# Mutating a nanobody against NrdH-redoxin

A phenylalanine on a loop marks the site on our target, NrdH-redoxin from the Parcubacteria group. The binder, a nanobody, surrounds it with residues from CDR2, CDR3, CDR1 and the framework. All structures here are predicted, and every binding outcome is computed from them rather than measured.

Target: MEQNKIEQKHKVIVYTTPTCPYCVTLKAFLDEHQIPYEHKDASDPQVQQEMFVKCQCFSVPVIDIDGKIIVGFNRQEICTALDIKE

Starting binder: QVQLVESGGGLVQPGGSLRLSCAASGFTFSETFMSWVRQAPGEGFEWVSSISIDGRAADGDSAKGRFTTSRDDAKNTLYLQMSNLQPEDTGVYYCATMRFGSHGPEFDSWGQGTQVTVSS

Backbone model:
Amino acid sequence: MEQNKIEQKHKVIVYTTPTCPYCVTLKAFLDEHQIPYEHKDASDPQVQQEMFVKCQCFSVPVIDIDGKIIVGFNRQEICTALDIKE
Amino acid sequence: QVQLVESGGGLVQPGGSLRLSCAASGFTFSETFMSWVRQAPGEGFEWVSSISIDGRAADGDSAKGRFTTSRDDAKNTLYLQMSNLQPEDTGVYYCATMRFGSHGPEFDSWGQGTQVTVSS
């Protein structure tokens, strides 16, 4: 079993709300691939401000991978940014 | 108790301008993202614009290039400056508090609206 493990190779921030289904899917995907990430709650006004500056959007989830902002659970873009081959 | 009161609507000719105001109370306005939403007769609600707590706005397709959204946190007031108005802009304009949602902005508290009528 030789694979490129993405342990602490990337700085990952995930912006979610508690009730967002795609947010649950995103976190499950990252956990399955053992990707460490920082979680921020998008119901907090200061987190909302941070998100808007980064993505110019009002959507959840948002994932920031090494400064690359991906809005929604875009599996292909996320895999590319994390160097994950599926 | 959240209260939002829109004003400034009226009758205008095509190509004209209007400035809408929304007086807010009962919450911390300066820490709240705000939105303008409109409803044309017989239609559903359409997102017009939203504004962040530092005053940066994002516009819906119908507003781009013609409408400017601003806020005055000292007066707890949200503004919509509308220019080059067309008959398609006719409707009731509401201000609303917003949150981030799975498909873009979602709106929690609403005002009673102000009527804008654009008629040739």
């Amino acid at each position: 079993m030789e694979q490129n493990k993405i342990e602490q190779k990337h700085k990952v921030i995930v912006y979610t709300t508690p009730t967002c289904p795609y947010c649950v899917t995103l976190k499950a995907f990252l956990d399955e691939h053992q990707i460490p990430y920082e979680h921020k709650d998008a119901s907090d006004p200061q987190v909302q401000q941070e998100m808007f500056v980064k993505c110019q959007c009002f959507s959840v989830p948002v994932i920031d991978i090494d400064g690359k902002i991906i809005v929604g659970f875009n599996r292909q873009e996320i895999c590319t940014a994390l160097d994950i081959k599926e | 108790q959240v209260q939002l009161v829109e004003s400034g609507g009226g009758l205008v000719q095509p190509g004209g301008s209007l400035r809408l105001s929304c007086a807010a109370s009962g919450f911390t306005f300066s820490e709240t993202f705000m939105s303008w939403v409109r409803q044309a007769p017989g239609e559903g609600f359409e997102w017009v614009s939203s504004i962040s707590i530092d005053g940066r706005a994002a516009d819906g397709d119908s507003a781009k290039g013609r409408f400017t959204t601003s806020r005055d946190d000292a007066k707890n007031t949200l503004y919509l400056q509308m220019s080059n108005l067309q008959p398609e802009d006719t409707g009731v304009y509401y201000c609303a508090t917003m949150r981030f949602g799975s498909h873009g902005p979602e709106f929690d508290s609403w005002g009673q609206g102000t009527q804008v009528t654009v008629s040739s």

Numbering runs sequentially along each chain, not by an antibody scheme. The loop phenylalanine is target Phe58, followed by Ser59 and Val60, and a neighboring target helix presents Pro45, Gln48, Gln49, Met51 and Phe52. Every mutation is in the binder. Each variant is built on and compared with the current lead, initially the starting design.

## Alanine in place of Gly104

Say we put alanine in place of Gly104 in CDR3. Gain, loss, or no real change in binding?

Result: A large predicted loss. The glycine backbone hydrogen-bonds to target Ser59, whereas alanine only grazes target Phe58 and Ser59, and the binder shifts. The loop may need glycine's flexibility or lack room for a methyl group.

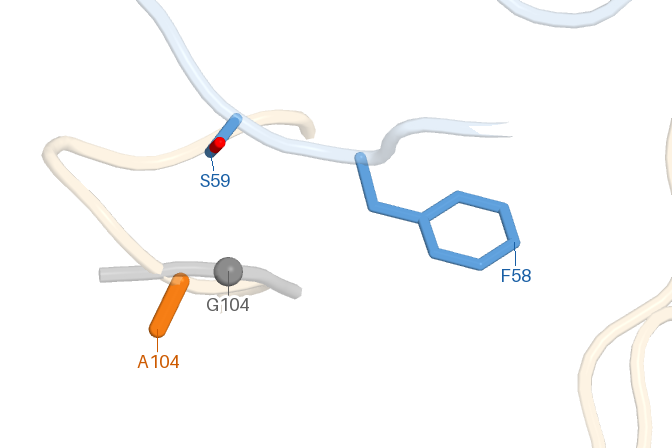
Alanine in place of Gly104, with the old residue gray, the new one orange, and target Phe58 and Ser59 blue. Throughout, dashed lines are the polar contacts of just the one model drawn; the description keeps to bonds found in a majority of the models.

## Threonine in place of Ile53

What is the expected effect of threonine in place of Ile53 in CDR2?

Result: It is expected to diminish binding. Isoleucine rests against target Gln49, which the smaller, more polar threonine hardly reaches. A larger nonpolar surface may suit this spot better.

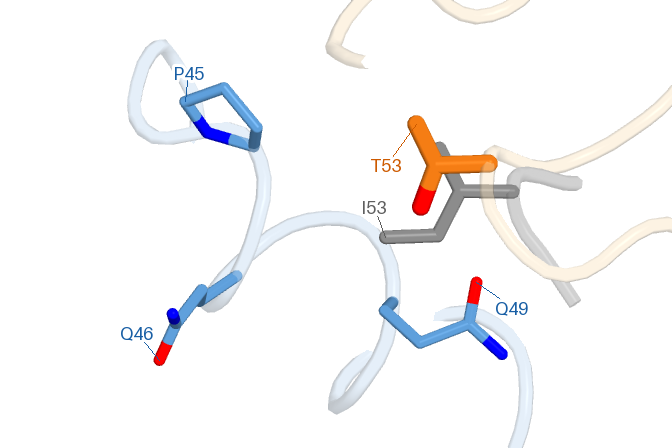
Threonine in place of Ile53, with target Pro45, Gln46 and Gln49.

## Asparagine in place of Glu31

With asparagine in place of Glu31 in CDR1, would binding suffer?

Result: No, predicted binding improves. Both residues lie against target Pro45, so the contacts do not explain the gain, though a shorter, uncharged side chain may sit more comfortably there. This variant becomes the current lead, and Asn31 is carried forward.

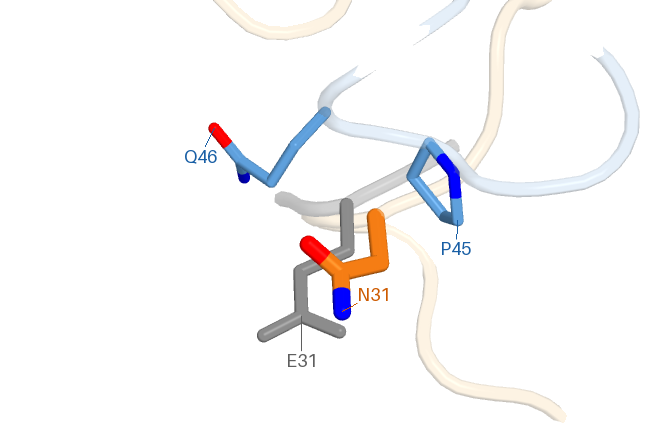
Asparagine in place of Glu31, with target Pro45 and Gln46.

## Tyrosine in place of Phe33

Does tyrosine in place of Phe33 in CDR1 strengthen or weaken the complex?

Result: It greatly weakens the modelled complex. Phenylalanine spans helix and loop, touching target Gln48, Gln49, Phe52 and Phe58. With tyrosine, the binder cannot be placed reliably. So enclosed a ring probably has no room for an added hydroxyl.

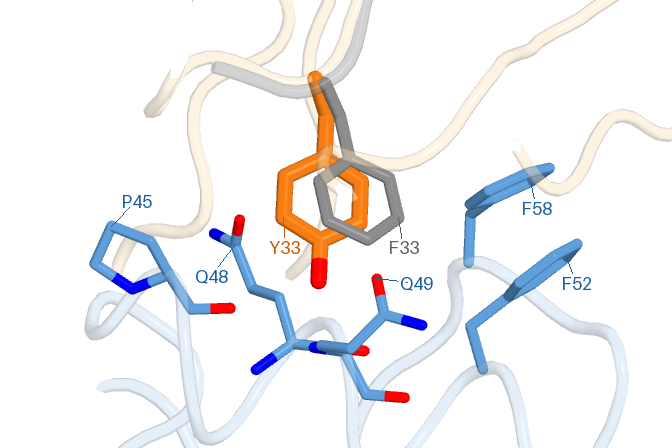
Tyrosine in place of Phe33, laid onto the earlier pose, with target Gln48, Gln49, Phe52 and Phe58.

## Valine in place of Phe100

Is valine in place of Phe100 in CDR3 affinity-enhancing, affinity-reducing, or neutral?

Result: Strongly affinity-reducing, by prediction. Phenylalanine nestles among target Gln48, Met51, Phe58 and Ser59, while the valine variant yields no trustworthy arrangement. Valine is hydrophobic too, but likely too short to fill the space.

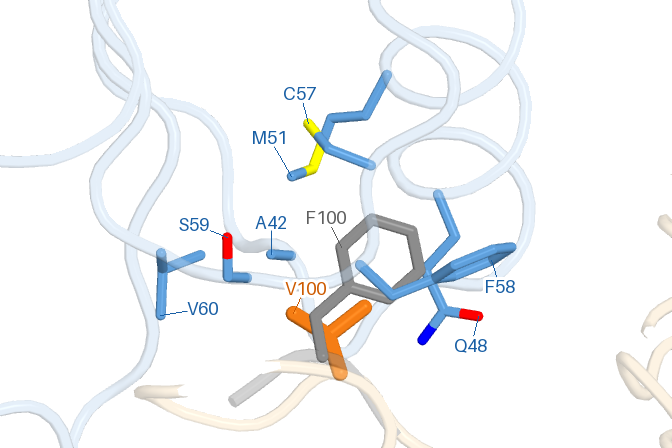
Valine in place of Phe100, with target Gln48, Met51, Phe58 and Ser59.

## Threonine in place of Ala58

Could threonine in place of the binder's Ala58, in CDR2, weaken the interaction?

Result: Yes, it is predicted to weaken it. Alanine meets both target Phe52 and target Phe58, but threonine keeps only the latter. A polar side chain that branches close to the backbone may fit these rings awkwardly.

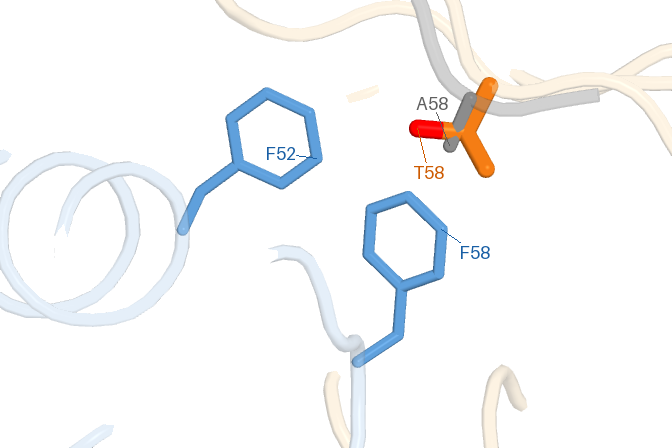
Threonine in place of Ala58, with target Phe52 and Phe58.

## Glutamate in place of Gly104

Suppose the binder has glutamate in place of Gly104. Gain, loss, or no real change?

Result: A large loss in computed binding. The backbone hydrogen bond to target Ser59 disappears, glutamate finds no lasting contact, and the binder docks differently. Since alanine also fares badly, losing glycine probably matters more than adding charge.

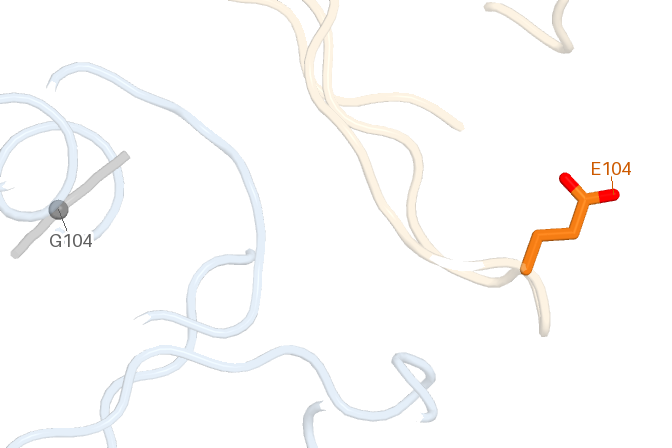
Glutamate in place of Gly104, with the old binder laid onto the new pose and no target residue near enough to draw.

## Alanine in place of Ser102

What should we expect from alanine in place of Ser102 in CDR3?

Result: No real effect on binding is expected. Serine only brushes target Cys20, Pro21 and Val60, and alanine likewise skims target Tyr22 and Val60, so the hydroxyl seems dispensable. Binder Ile53 gains contact with target Pro45, without evident benefit. The current lead keeps Ser102.

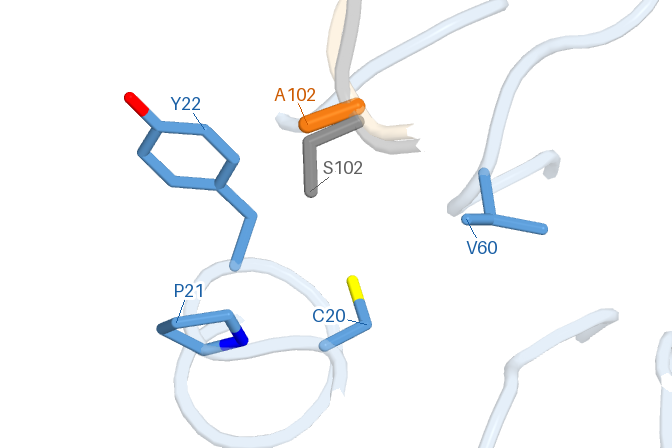
Alanine in place of Ser102, with target Cys20, Pro21, Tyr22 and Val60.

## Histidine in place of Ser52

If CDR2 had histidine in place of Ser52, would binding suffer?

Result: Yes, predicted binding suffers badly. The binder's small serine tucks against target Phe52, and with histidine no dependable complex emerges. The imidazole ring plausibly crowds the target helix.

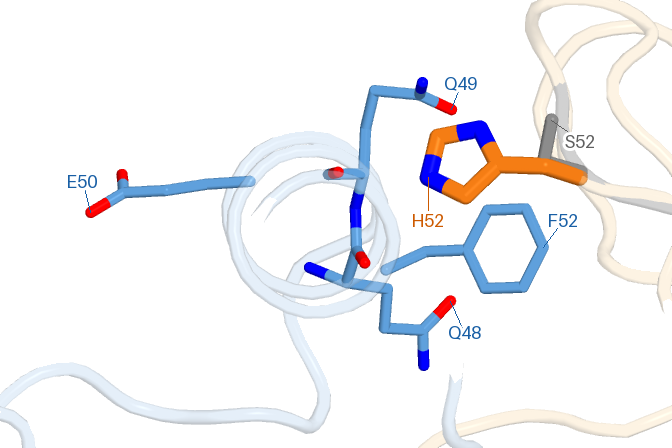
Histidine in place of Ser52, laid onto the earlier pose, with target Gln48, Gln49, Glu50 and Phe52.

## Arginine in place of Phe100

Does arginine in place of Phe100 make the complex stronger or weaker?

Result: Far weaker, in the prediction. The ring that lies against target Gln48, Met51, Phe58 and Ser59 is gone, and the binder's position becomes uncertain. Arginine has ample length, but its charge is probably costly to bury beside methionine and phenylalanine.

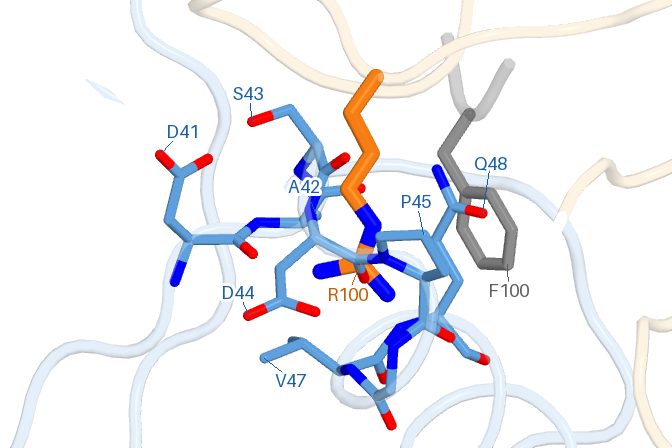
Arginine in place of Phe100, laid onto the earlier pose, with target Asp41 through Gln48.

## Asparagine in place of Ile53

How would you classify asparagine in place of Ile53: affinity-enhancing, affinity-reducing, or neutral?

Result: Predicted to be sharply affinity-reducing. Asparagine touches target Gln49 just as isoleucine does, so the contacts leave the drop unexplained. Together with threonine, it suggests that this position prefers a nonpolar side chain.

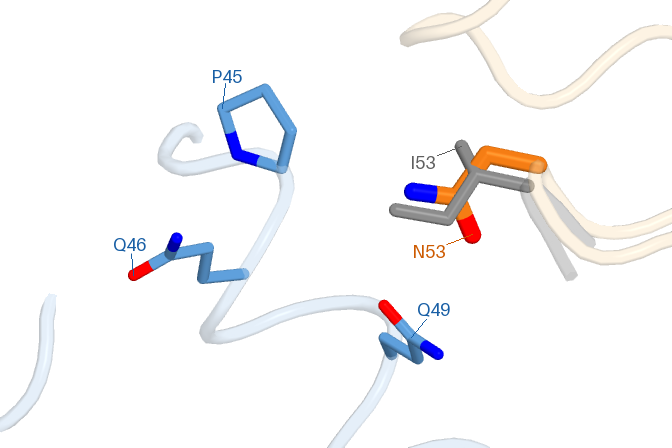
Asparagine in place of Ile53, with target Pro45, Gln46 and Gln49.

## Glutamate in place of Asp54

Could glutamate in place of Asp54 in CDR2 weaken the interaction?

Result: Unlikely; modelled binding stays similar. Aspartate touches and hydrogen-bonds to target Gln49. The longer glutamate keeps the contact without the bond, while binder Ile53 reaches target Pro45. The bond may be worth little, or the new contact may offset its loss. Asp54 stays.

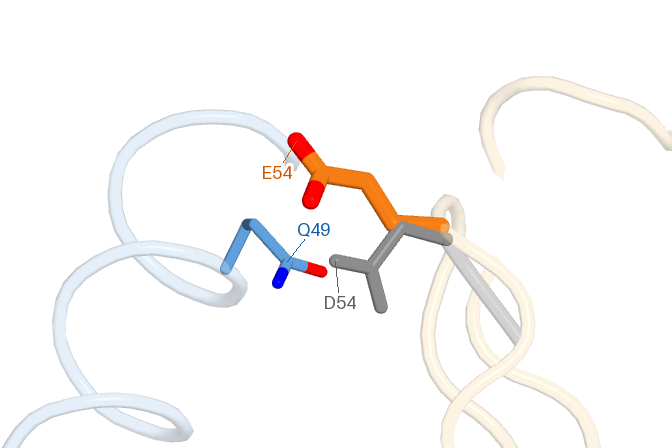
Glutamate in place of Asp54, with target Gln49.

## Tyrosine in place of Phe100

Say we put tyrosine in place of Phe100. Gain, loss, or no real change?

Result: A large predicted loss. Phenylalanine's fit against target Gln48, Met51, Phe58 and Ser59 gives way to an unreliable docking. The only addition is a hydroxyl at the ring's tip, which may clash or be buried without a partner.

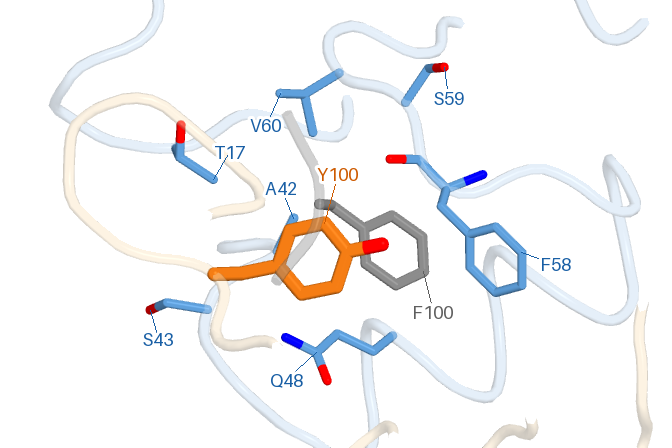
Tyrosine in place of Phe100, laid onto the earlier pose, with target Thr17, Ala42, Gln48, Phe58 and Ser59.

## Leucine in place of Asp54

In short, what is the expected effect of leucine in place of Asp54?

Result: Binding is expected to stay about the same. Leucine leans on target Gln49 but cannot form aspartate's side-chain hydrogen bond. Neither that bond nor the negative charge appears essential. The current lead is unchanged.

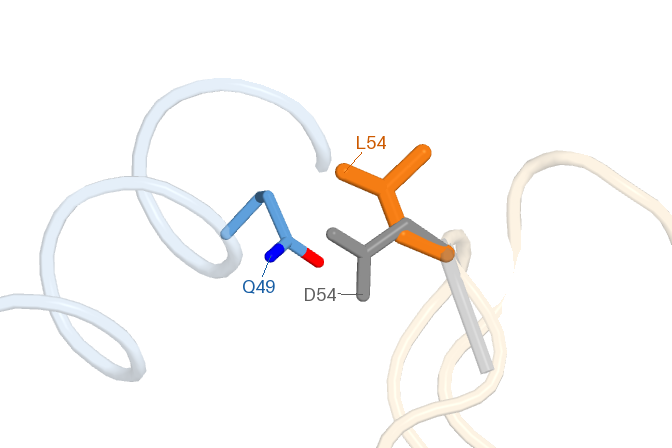
Leucine in place of Asp54, with target Gln49.

## Threonine in place of Ile53, alongside Asn31

Now that the current lead carries Asn31, would binding suffer with threonine in place of Ile53?

Result: Yes, computed binding suffers again. This time threonine hydrogen-bonds to target Gln49, replacing isoleucine's packing there. A new hydrogen bond need not repay lost packing, perhaps because both partners must give up bonds to water.

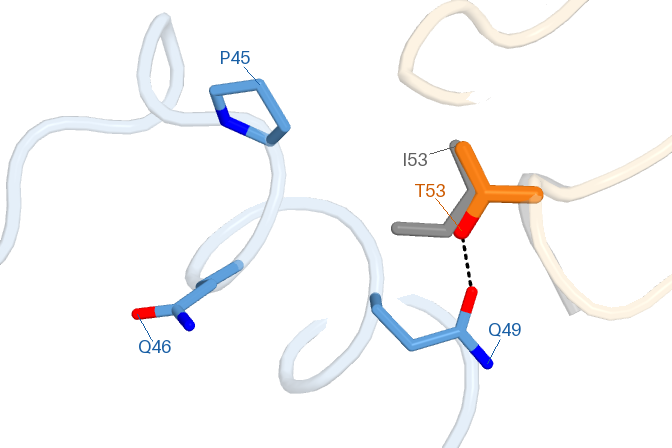
Threonine in place of Ile53, with target Pro45, Gln46 and Gln49.

## Tryptophan in place of Phe100

Does tryptophan in place of Phe100 strengthen or weaken the complex?

Result: It is predicted to do neither. Tryptophan retains the contacts with target Gln48, Met51, Phe58 and Ser59, adds target Val60, and hydrogen-bonds to the backbone of target Cys57. Meanwhile, binder Asp54 loses its packing against target Gln49. The site apparently accepts a larger ring whose polar group finds a partner, but the current lead keeps Phe100.

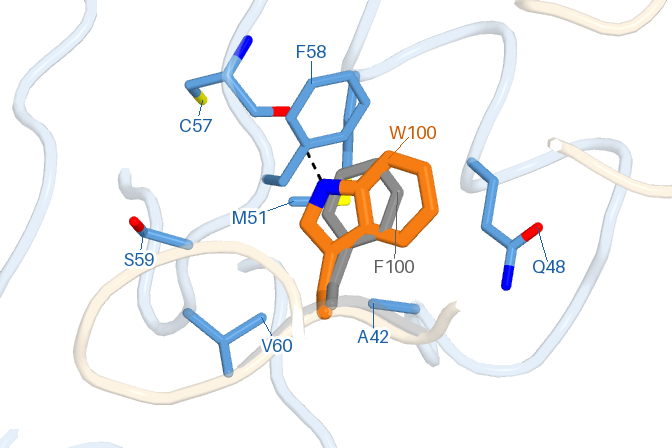
Tryptophan in place of Phe100, with target Gln48, Met51 and Cys57 through Val60.

## Lysine in place of Ala58

Is lysine in place of the binder's Ala58 affinity-enhancing, affinity-reducing, or neutral?

Result: Affinity-enhancing, by prediction. Lysine preserves alanine's contacts with target Phe52 and Phe58 and adds a hydrogen bond to the backbone of target Gln56. Unlike threonine, it has a long, unbranched stem, which probably follows the rings and delivers its polar tip beyond them. This variant, with Asn31 and Lys58, becomes the current lead.

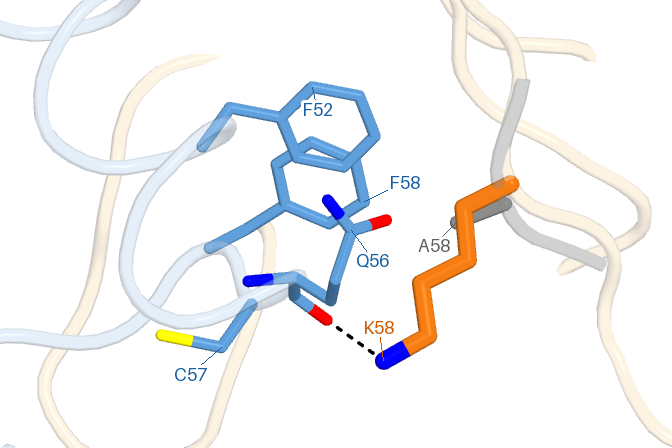
Lysine in place of Ala58, with target Phe52, Gln56, Cys57 and Phe58.

## Leucine in place of Gly101

Could leucine in place of Gly101 in CDR3 weaken the interaction?

Result: Yes, the predicted weakening is severe. Glycine forms backbone-to-backbone hydrogen bonds with target Phe58 and Val60, whereas the leucine variant finds no convincing position. Such pairing brings the chains close, likely too close for a bulky side chain.

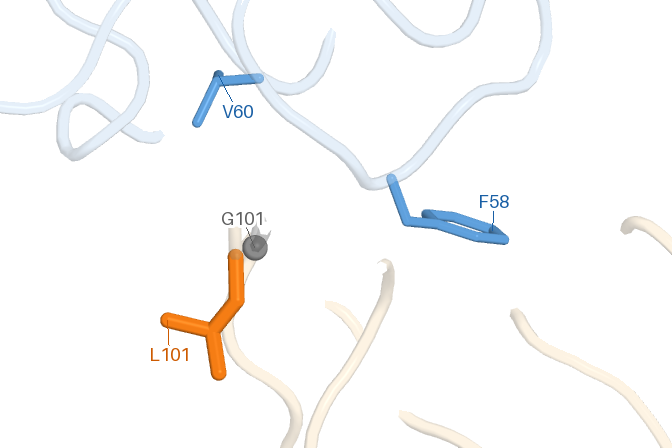
Leucine in place of Gly101, with target Phe58 and Val60.

## Phenylalanine in place of Met98

Suppose CDR3 has phenylalanine in place of Met98. Gain, loss, or no real change?

Result: A large loss in modelled binding. Both side chains press against target Phe58, but in the variant binder Ser52 loses the hydrogen bond it makes to target Gln49 in the current lead. A rigid ring may nudge the interface out of register where flexible methionine adapts.

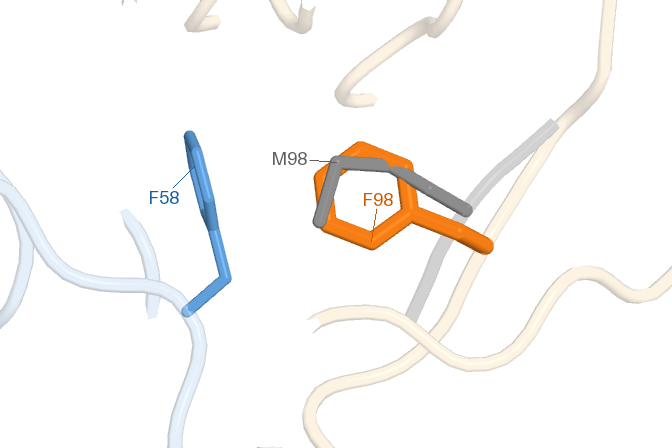
Phenylalanine in place of Met98, with target Phe58.

## What this target wants from a binder

The best design has asparagine in place of Glu31 and lysine in place of Ala58. Its interface is confidently modelled, and it is predicted to bind far better than the starting design.

Final binder: QVQLVESGGGLVQPGGSLRLSCAASGFTFSNTFMSWVRQAPGEGFEWVSSISIDGRAKDGDSAKGRFTTSRDDAKNTLYLQMSNLQPEDTGVYYCATMRFGSHGPEFDSWGQGTQVTVSS

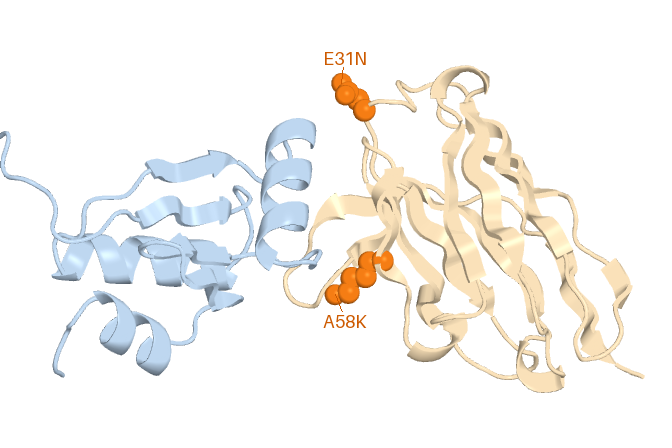
The whole final complex, with the target pale blue, the binder pale orange, and the changed side chains, Asn31 and Lys58, as orange spheres.

The predictions favor a close-fitting, largely nonpolar cradle for target Phe58. Binder Phe33 and Phe100 bridge that residue and the target helix, supported by flexible Met98 and by Trp47, Ser50 and Pro105, although these last three are untested. Tryptophan is the only tolerated alternative among those tried at position 100. Binder positions 101 and 104 favor glycine, whose backbone bonds to the target loop.

Around this core, the predictions favor a binder with asparagine over glutamate at 31, small serine at 52, nonpolar isoleucine at 53, and lysine at 58 to combine ring contact with a bond to the target backbone. Positions 54 and 102 tolerate the mutations tried, without gain.

The predictions argue against tyrosine at binder position 33 or 100, a short or charged residue at 100, bulky rings at 52 or 98, polar replacements at 53, threonine at 58, and side chains added to either interface glycine.